# Reading a minibinder's interface with ribosome-binding factor A

The starting design is an 89-residue minibinder whose second and third helices lie against ribosome-binding factor A from Oscillospiraceae. All structures and binding outcomes here are computed, not measured.

Target: MASTKIERLNEDIKRELISIVSQMKDPRLDCFLTIMRVETAPDLTNAKVHISVLEGDQACEDAIKALKKGQGFIRGELSKRLHIKRSPEFTFVKDEGAAYAQKINEILRNINKNDN

Starting binder: DEEDERHFEELMRLAGGDDKLRRRITELFRRLAGAKEYLRELRRRLANSSDGDERAELRRQIREVEIAINVTENGVENRLFILRRRAAQ

The predicted pose of the binder on its target:
Amino acid sequence: MASTKIERLNEDIKRELISIVSQMKDPRLDCFLTIMRVETAPDLTNAKVHISVLEGDQACEDAIKALKKGQGFIRGELSKRLHIKRSPEFTFVKDEGAAYAQKINEILRNINKNDN
Amino acid sequence: DEEDERHFEELMRLAGGDDKLRRRITELFRRLAGAKEYLRELRRRLANSSDGDERAELRRQIREVEIAINVTENGVENRLFILRRRAAQ
């Protein structure tokens, strides 16, 4: 049952992170960003956030740097929005879905082959 | 596809005169439409296939295309949320 509460927290964090990003001015966050998954540790001290950026791997790495730089702001906003005394520390990583941009390219290539 | 058209039009309106963003939105939605058409073709081929190896490969491809579409749609929805919020300020 602790996992059910953590799953709810993960979904709340996932939702609020997009809203918090909307308030951040770093231009590296001006991209089509998806938060794929949030994994909060059982003791609530740390959370891993998996992101994907449609513009590609370099844009994703740049977005990760921006999120990391803004971690203090993000944690402060989350504490306030979720009414918790202390937000977990976040580690932002490129998701397994980093291949999704490559898969879209493969889809486009397959469509072009069929047209030929 | 009606939803995609509404999202496209709203993103273009919110982009305003930002030509670089407008080109990215246009290319993104062309890719999304192509992926959805490809998914429909894969599903049609699966429905008409009785070869186990072909069916297994088609299911794998369908899963991959579905994930790519979902990631793209979520990215679009997130970008719309962000731009709507900025425009409201």

Binder helix 3 runs from target Y100, across the strand bearing T34 and M36, to the helix bearing I18 and S22. Binder helix 2 meets target loop residues F32, L54 and E55 and the helix around L108. This is the first working design, and it stays until a mutant outranks it.

## A35T+I82Y+R85F

Binder A35 has no lasting contact, I82 touches target S22, and R85 hydrogen-bonds to that serine. What do a threonine and two aromatic rings do?

Prediction: The mutant ranks far worse and cannot be placed reliably. The rings may crowd the target helix, but no mutation is isolated.

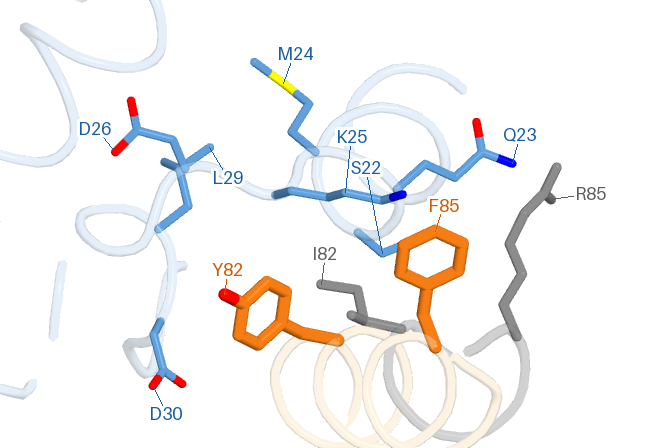
I82Y+R85F near target S22, M24 and D30, with old side chains gray, new ones orange and target residues blue. Dashes in these pictures mark polar contacts in a single prediction; the discussion ignores those that don't recur across predictions.

## N74V

Binder N74 rests on target T34. How does nonpolar valine compare?

Prediction: This is a poorer predicted binder. Valine still touches T34, and binder L11 gains target F32, so the contacts leave the decline unexplained.

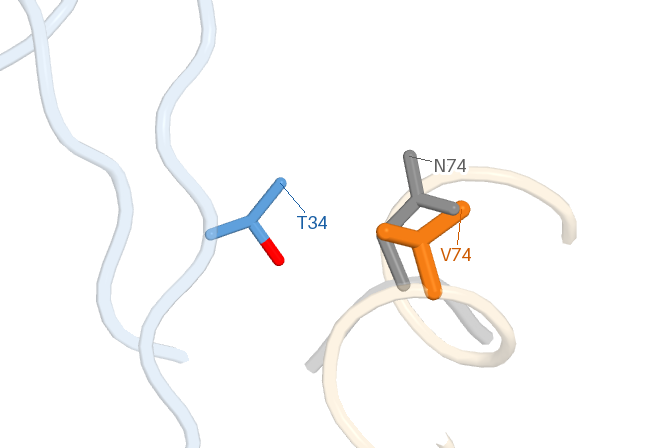
N74V beside target T34.

## F81I

Binder F81 lies against target I18 and S19. What happens with a smaller hydrophobic residue?

Prediction: A weaker binder is expected. Isoleucine holds no steady contact, probably because it lacks the ring's reach.

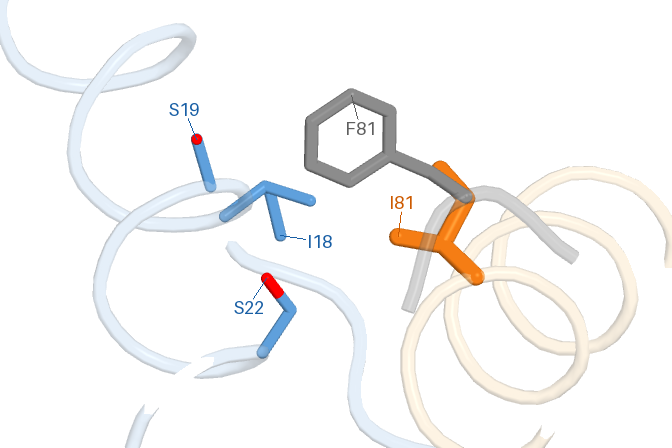
F81I near target I18, S19 and S22.

## I67F

Binder I67 touches target Y100. What does a phenyl ring change?

Prediction: The mutant ranks better and becomes the working design. The ring meets target M36, G97, A98 and A101, plausibly filling space between strand and helix. Binder R31 also gains a salt bridge to target E106.

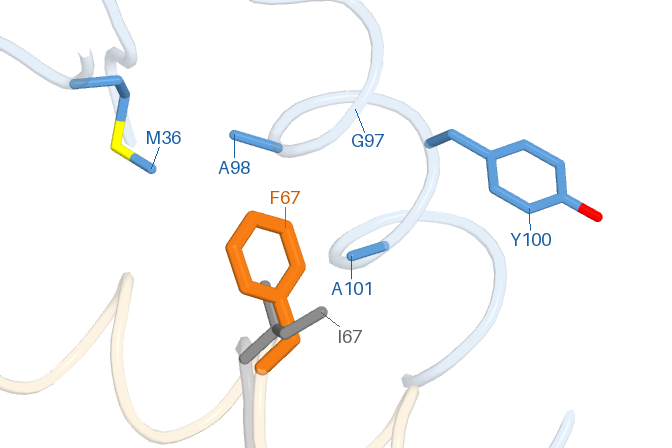
I67F among target M36, G97, A98, Y100 and A101.

## R24P+E37N+F67N

Binder R24 and E37 form salt bridges with target E55 and K113, respectively, while F67 sits by target M36 and A98. How do proline and two asparagines fare?

Prediction: Together they are predicted to destabilize the complex greatly. The pose shifts, binder P24 and N37 disengage, and N67 touches target Y100. Lost charge pairs, reduced packing and proline's disruption of helix 2 could all contribute.

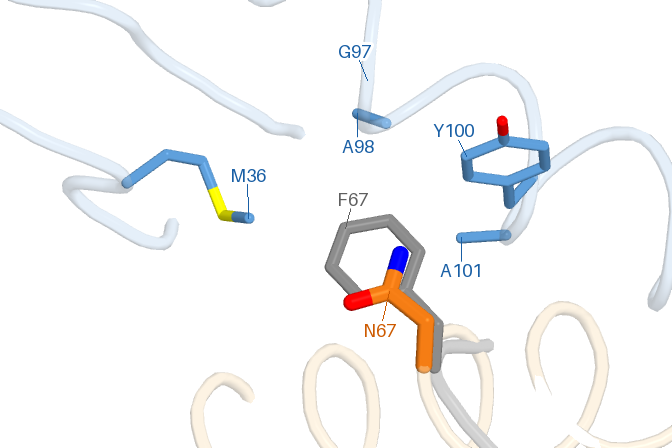
F67N near target M36, A98 and Y100.

## L28H

Binder L28 nestles against target F32 and L54. What follows from a more polar histidine?

Prediction: The ranking is about the same, and leucine stays. Histidine keeps both partners and adds target E55, perhaps offsetting the cost of burying a polar ring.

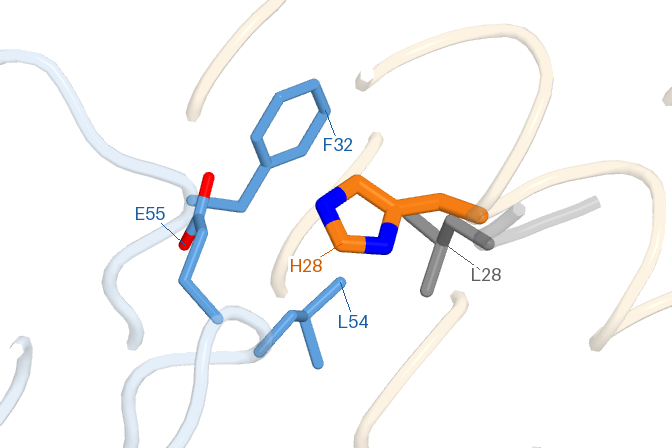
L28H beside target F32, L54 and E55.

## I25L

Binder I25 only grazes target F32. Does moving its branch point matter?

Prediction: The mutant is a far poorer predicted binder. Leucine engages F32 more fully, but hydrogen bonds from binder helix 3 to target Q102 and T34 rearrange or vanish. Closer local packing may unsettle the neighboring helix.

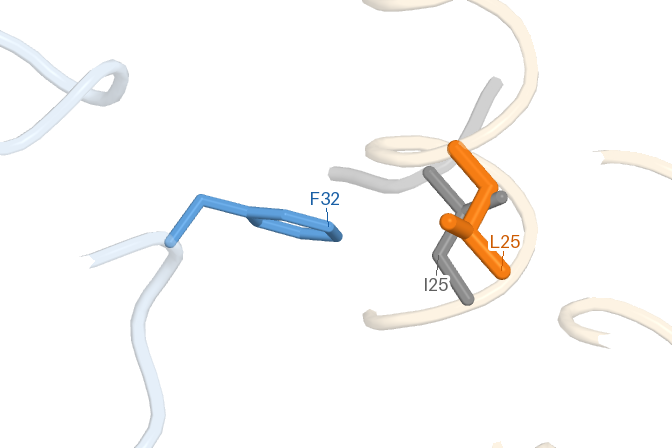
I25L beside target F32.

## F67Y+F81V+I82V

Binder F67 contacts target M36 and A98, F81 covers target I18 and S19, and I82 meets target S22. What comes of an added hydroxyl and two smaller side chains?

Prediction: Binding is far less likely, by the model. Binder Y67 lies on target M36 and Y100, V82 keeps target S22, and V81 merely brushes it. Lost reach at 81 would echo F81I, though the effects cannot be separated.

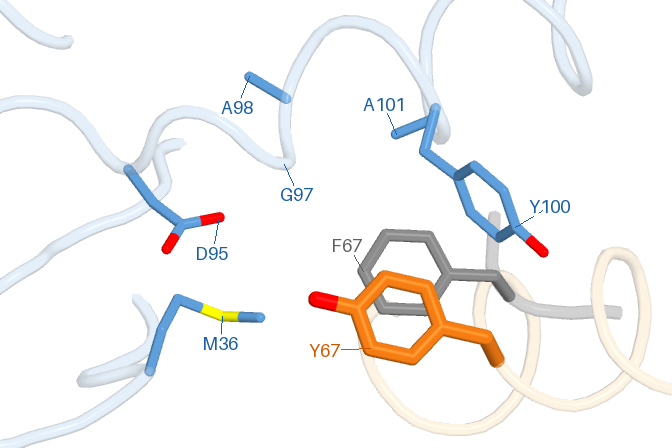
F67Y near target M36, A98 and Y100.

## V65T

Binder V65 skims target N105. How does a polar residue of similar shape compare?

Prediction: It ranks worse. Threonine finds no lasting partner, and binder A68 and T72 lose hydrogen bonds to target Q102. A nonpolar side chain may help seat this stretch.

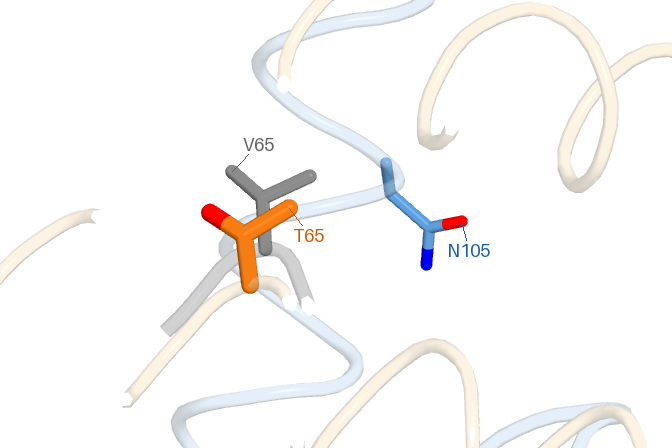
V65T beside target N105.

## R79I

Binder R79 lies along target D30, C31 and F32, forming a salt bridge with D30. What does isoleucine do here?

Prediction: A much weaker binder is expected, with no dependable pose. A branched, nonpolar side chain may be a poor match for this partly polar loop.

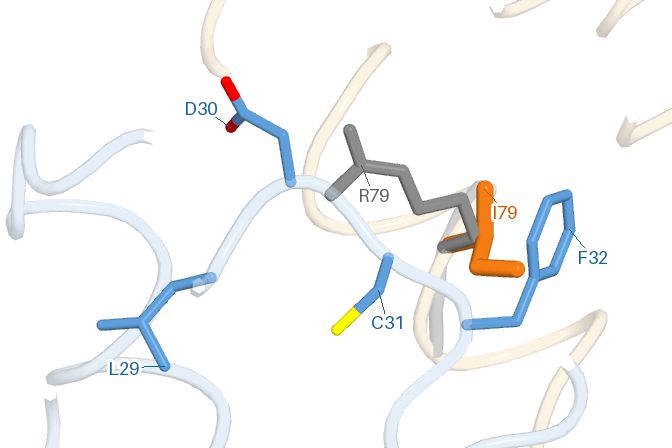
R79I laid onto the earlier design's pose, near target D30, C31 and F32.

## R30Q+F81L+R86N

Binder R30 grazes target R109, and F81 covers target I18 and S19. Binder R86 pairs with target D30 and hydrogen-bonds to the backbone of target S22 and M24. What if all three shrink?

Prediction: The mutant ranks far worse, and its placement is uncertain. Reduced reach at 81 and 86 may loosen the end of helix 3, but individual blame is unclear.

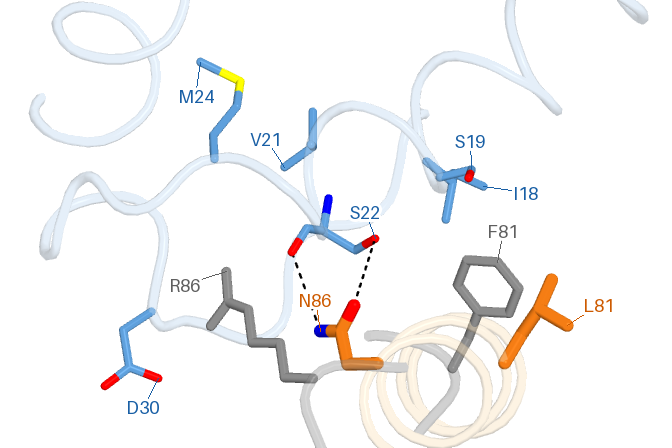
F81L+R86N near target I18, S22, M24 and D30.

## V71A

Binder V71 sits against target M36 and A98. How much do its methyl groups matter?

Prediction: Removing them is predicted to destabilize the complex severely. No convincing pose emerges, suggesting that valine fills a central space that alanine cannot.

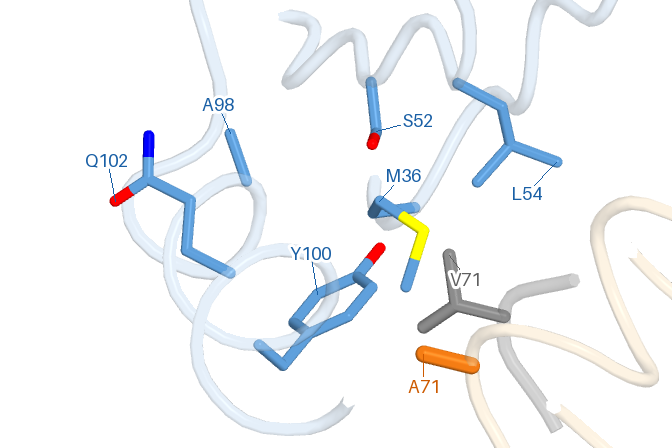
V71A near target M36 and A98.

## R79Q

Binder R79 still spans target D30 to F32 and pairs with the aspartate. How does neutral, polar glutamine fare?

Prediction: The mutant is expected to be a stronger binder and becomes the working design. Glutamine keeps target F32, the pose shifts, and binder K20 and R24 form salt bridges with target D30. Position 79 thus seems not to need a charge, and an unbranched polar chain may fit where isoleucine does not.

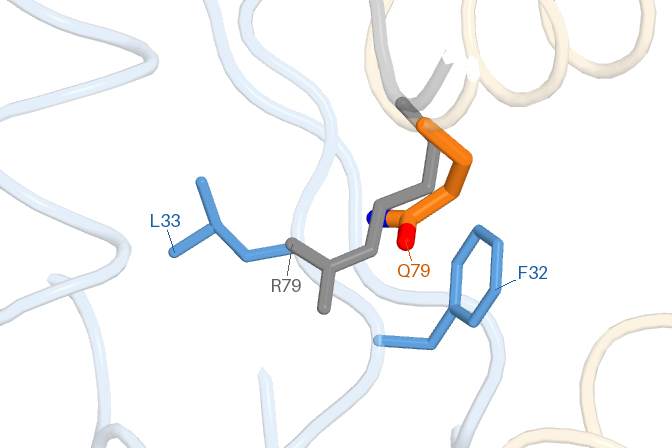
R79Q near target F32 and L33, with the old binder laid onto the new pose.

## E27A+E77D+R85P

Binder E27 touches target L54, E77 brushes target K14, and R85 now pairs with target E16. What do alanine, aspartate and proline bring?

Prediction: The mutant is less likely to bind, by the model. None of the new residues holds a contact, and proline may also distort the end of helix 3.

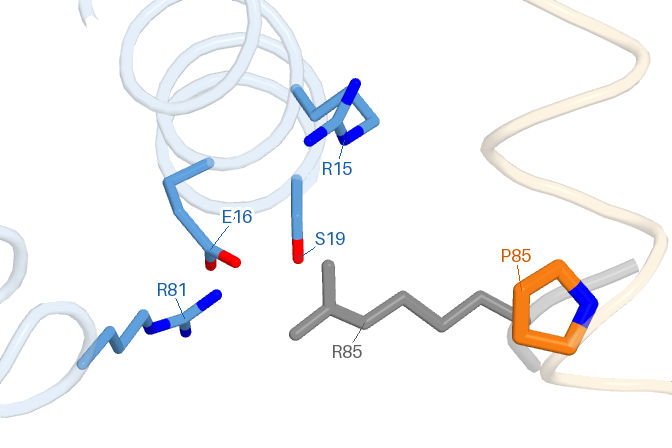
R85P near target E16, S19 and R81.

## L28H with Q79 in place

Binder L28 now contacts only target F32. How does histidine fare in this setting?

Prediction: It ranks far worse. Histidine keeps F32, but binder V65, A68 and V71 lose target I104, A101 and G97, respectively. The shifted pose seems less tolerant of a polar ring here.

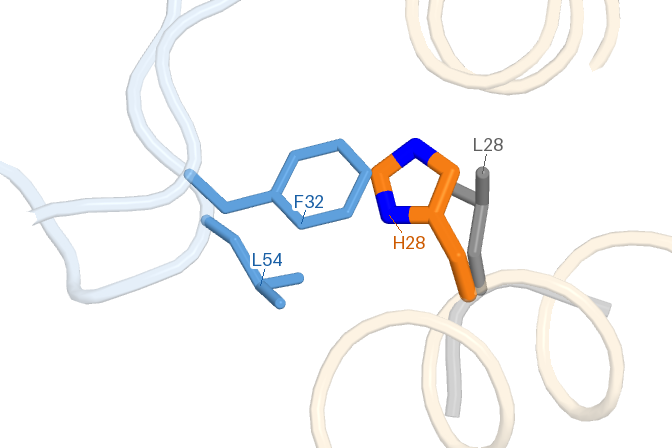
L28H beside target F32 and L54.

## R24Y

Binder R24 forms salt bridges with target D30 and E55 while lying along target C31 and F32. What changes with tyrosine?

Prediction: The result is a far poorer predicted binder. Tyrosine touches F32 and hydrogen-bonds to E55 but loses D30. A neutral ring probably cannot replace a positive charge between these acidic loops.

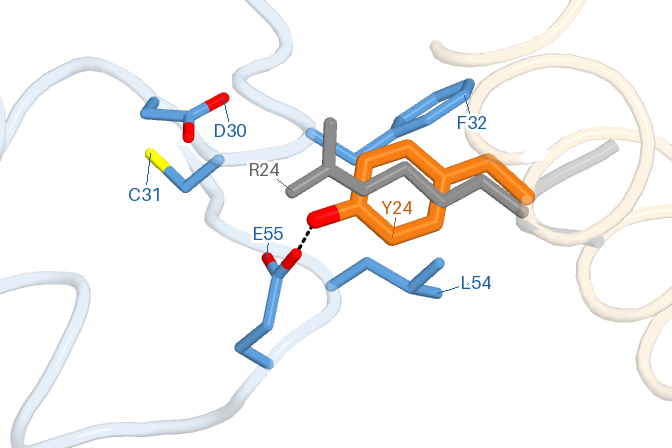
R24Y among target D30, F32 and E55.

## F67I+N74V+R85K

Binder F67 now touches only target Y100, N74 meets target M36, and R85 contacts target E16 and S19. What do isoleucine, valine and lysine do together?

Prediction: They are predicted to stabilize the complex, and all enter the working design. Binder I67 meets target G97 and Y100, V74 covers target T34 and M36, and K85 hydrogen-bonds to target S19. Compact nonpolar residues at 67 and 74 may suit the shifted pose better than the original one, but neither is tested alone here.

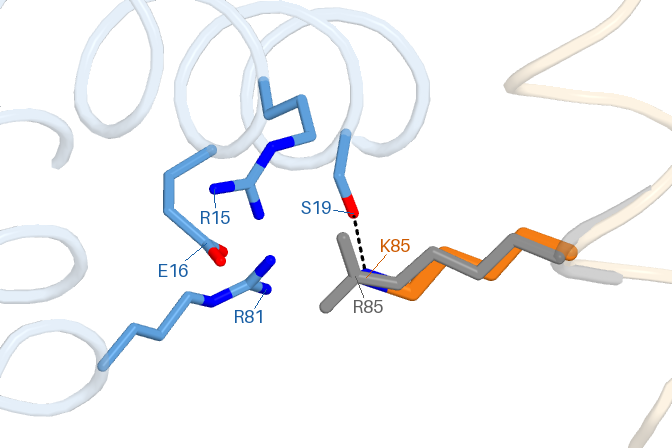
R85K near target E16, S19 and R81.

## K85R

Binder K85 hydrogen-bonds to target S19, near the like charge of target R81. What does restoring arginine do?

Prediction: The ranking is essentially unchanged, so lysine stays. Arginine regains its salt bridge to target E16 without evident benefit, suggesting that the preceding gain comes from position 67, 74 or both.

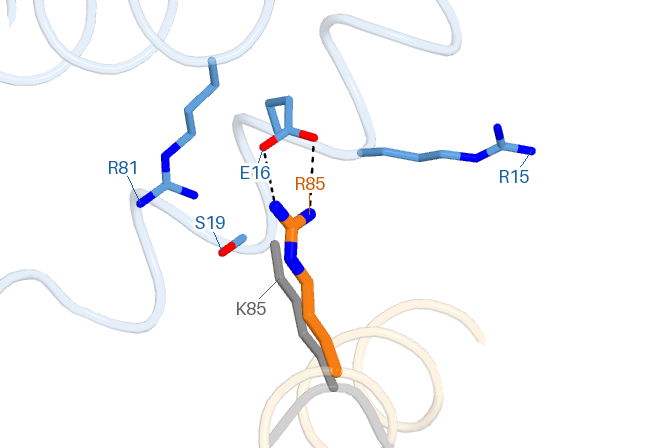
K85R near target E16, S19 and R81.

## What this target wants

The best design carries N74V+R79Q+R85K relative to the start. It ranks far better than the starting design, and its interface is predicted with confidence.

Final binder: DEEDERHFEELMRLAGGDDKLRRRITELFRRLAGAKEYLRELRRRLANSSDGDERAELRRQIREVEIAINVTEVGVENQLFILRKRAAQ

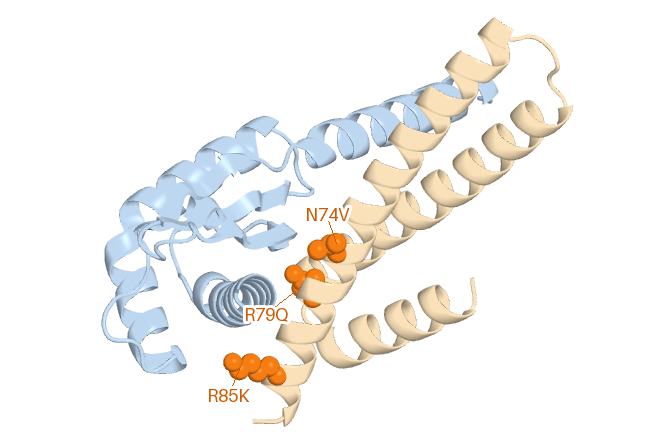
The final complex, with the target pale blue, the binder pale orange and side chains that differ from the start shown as orange spheres.

The predictions favor a nonpolar face on binder helix 3. V65 meets target I104, V71 fits among target M36, G97 and A101, and the large F81 ring reaches target I18. Preferences at binder 67 and 74 appear to depend on the pose: phenylalanine and asparagine at first, isoleucine and valine together after the shift.

At the target loops, the predictions favor binder R24 between acidic target D30 and E55, with binder L28 and a polar Q79 against target F32. Binder position 85 accepts lysine or arginine about equally.

They disfavor shrinking binder V71 or F81, making V65 polar, or placing tyrosine at 24, leucine at 25, isoleucine at 79 or, in the final pose, histidine at 28. Helical prolines appear only in combinations that rank worse, so they too merit caution.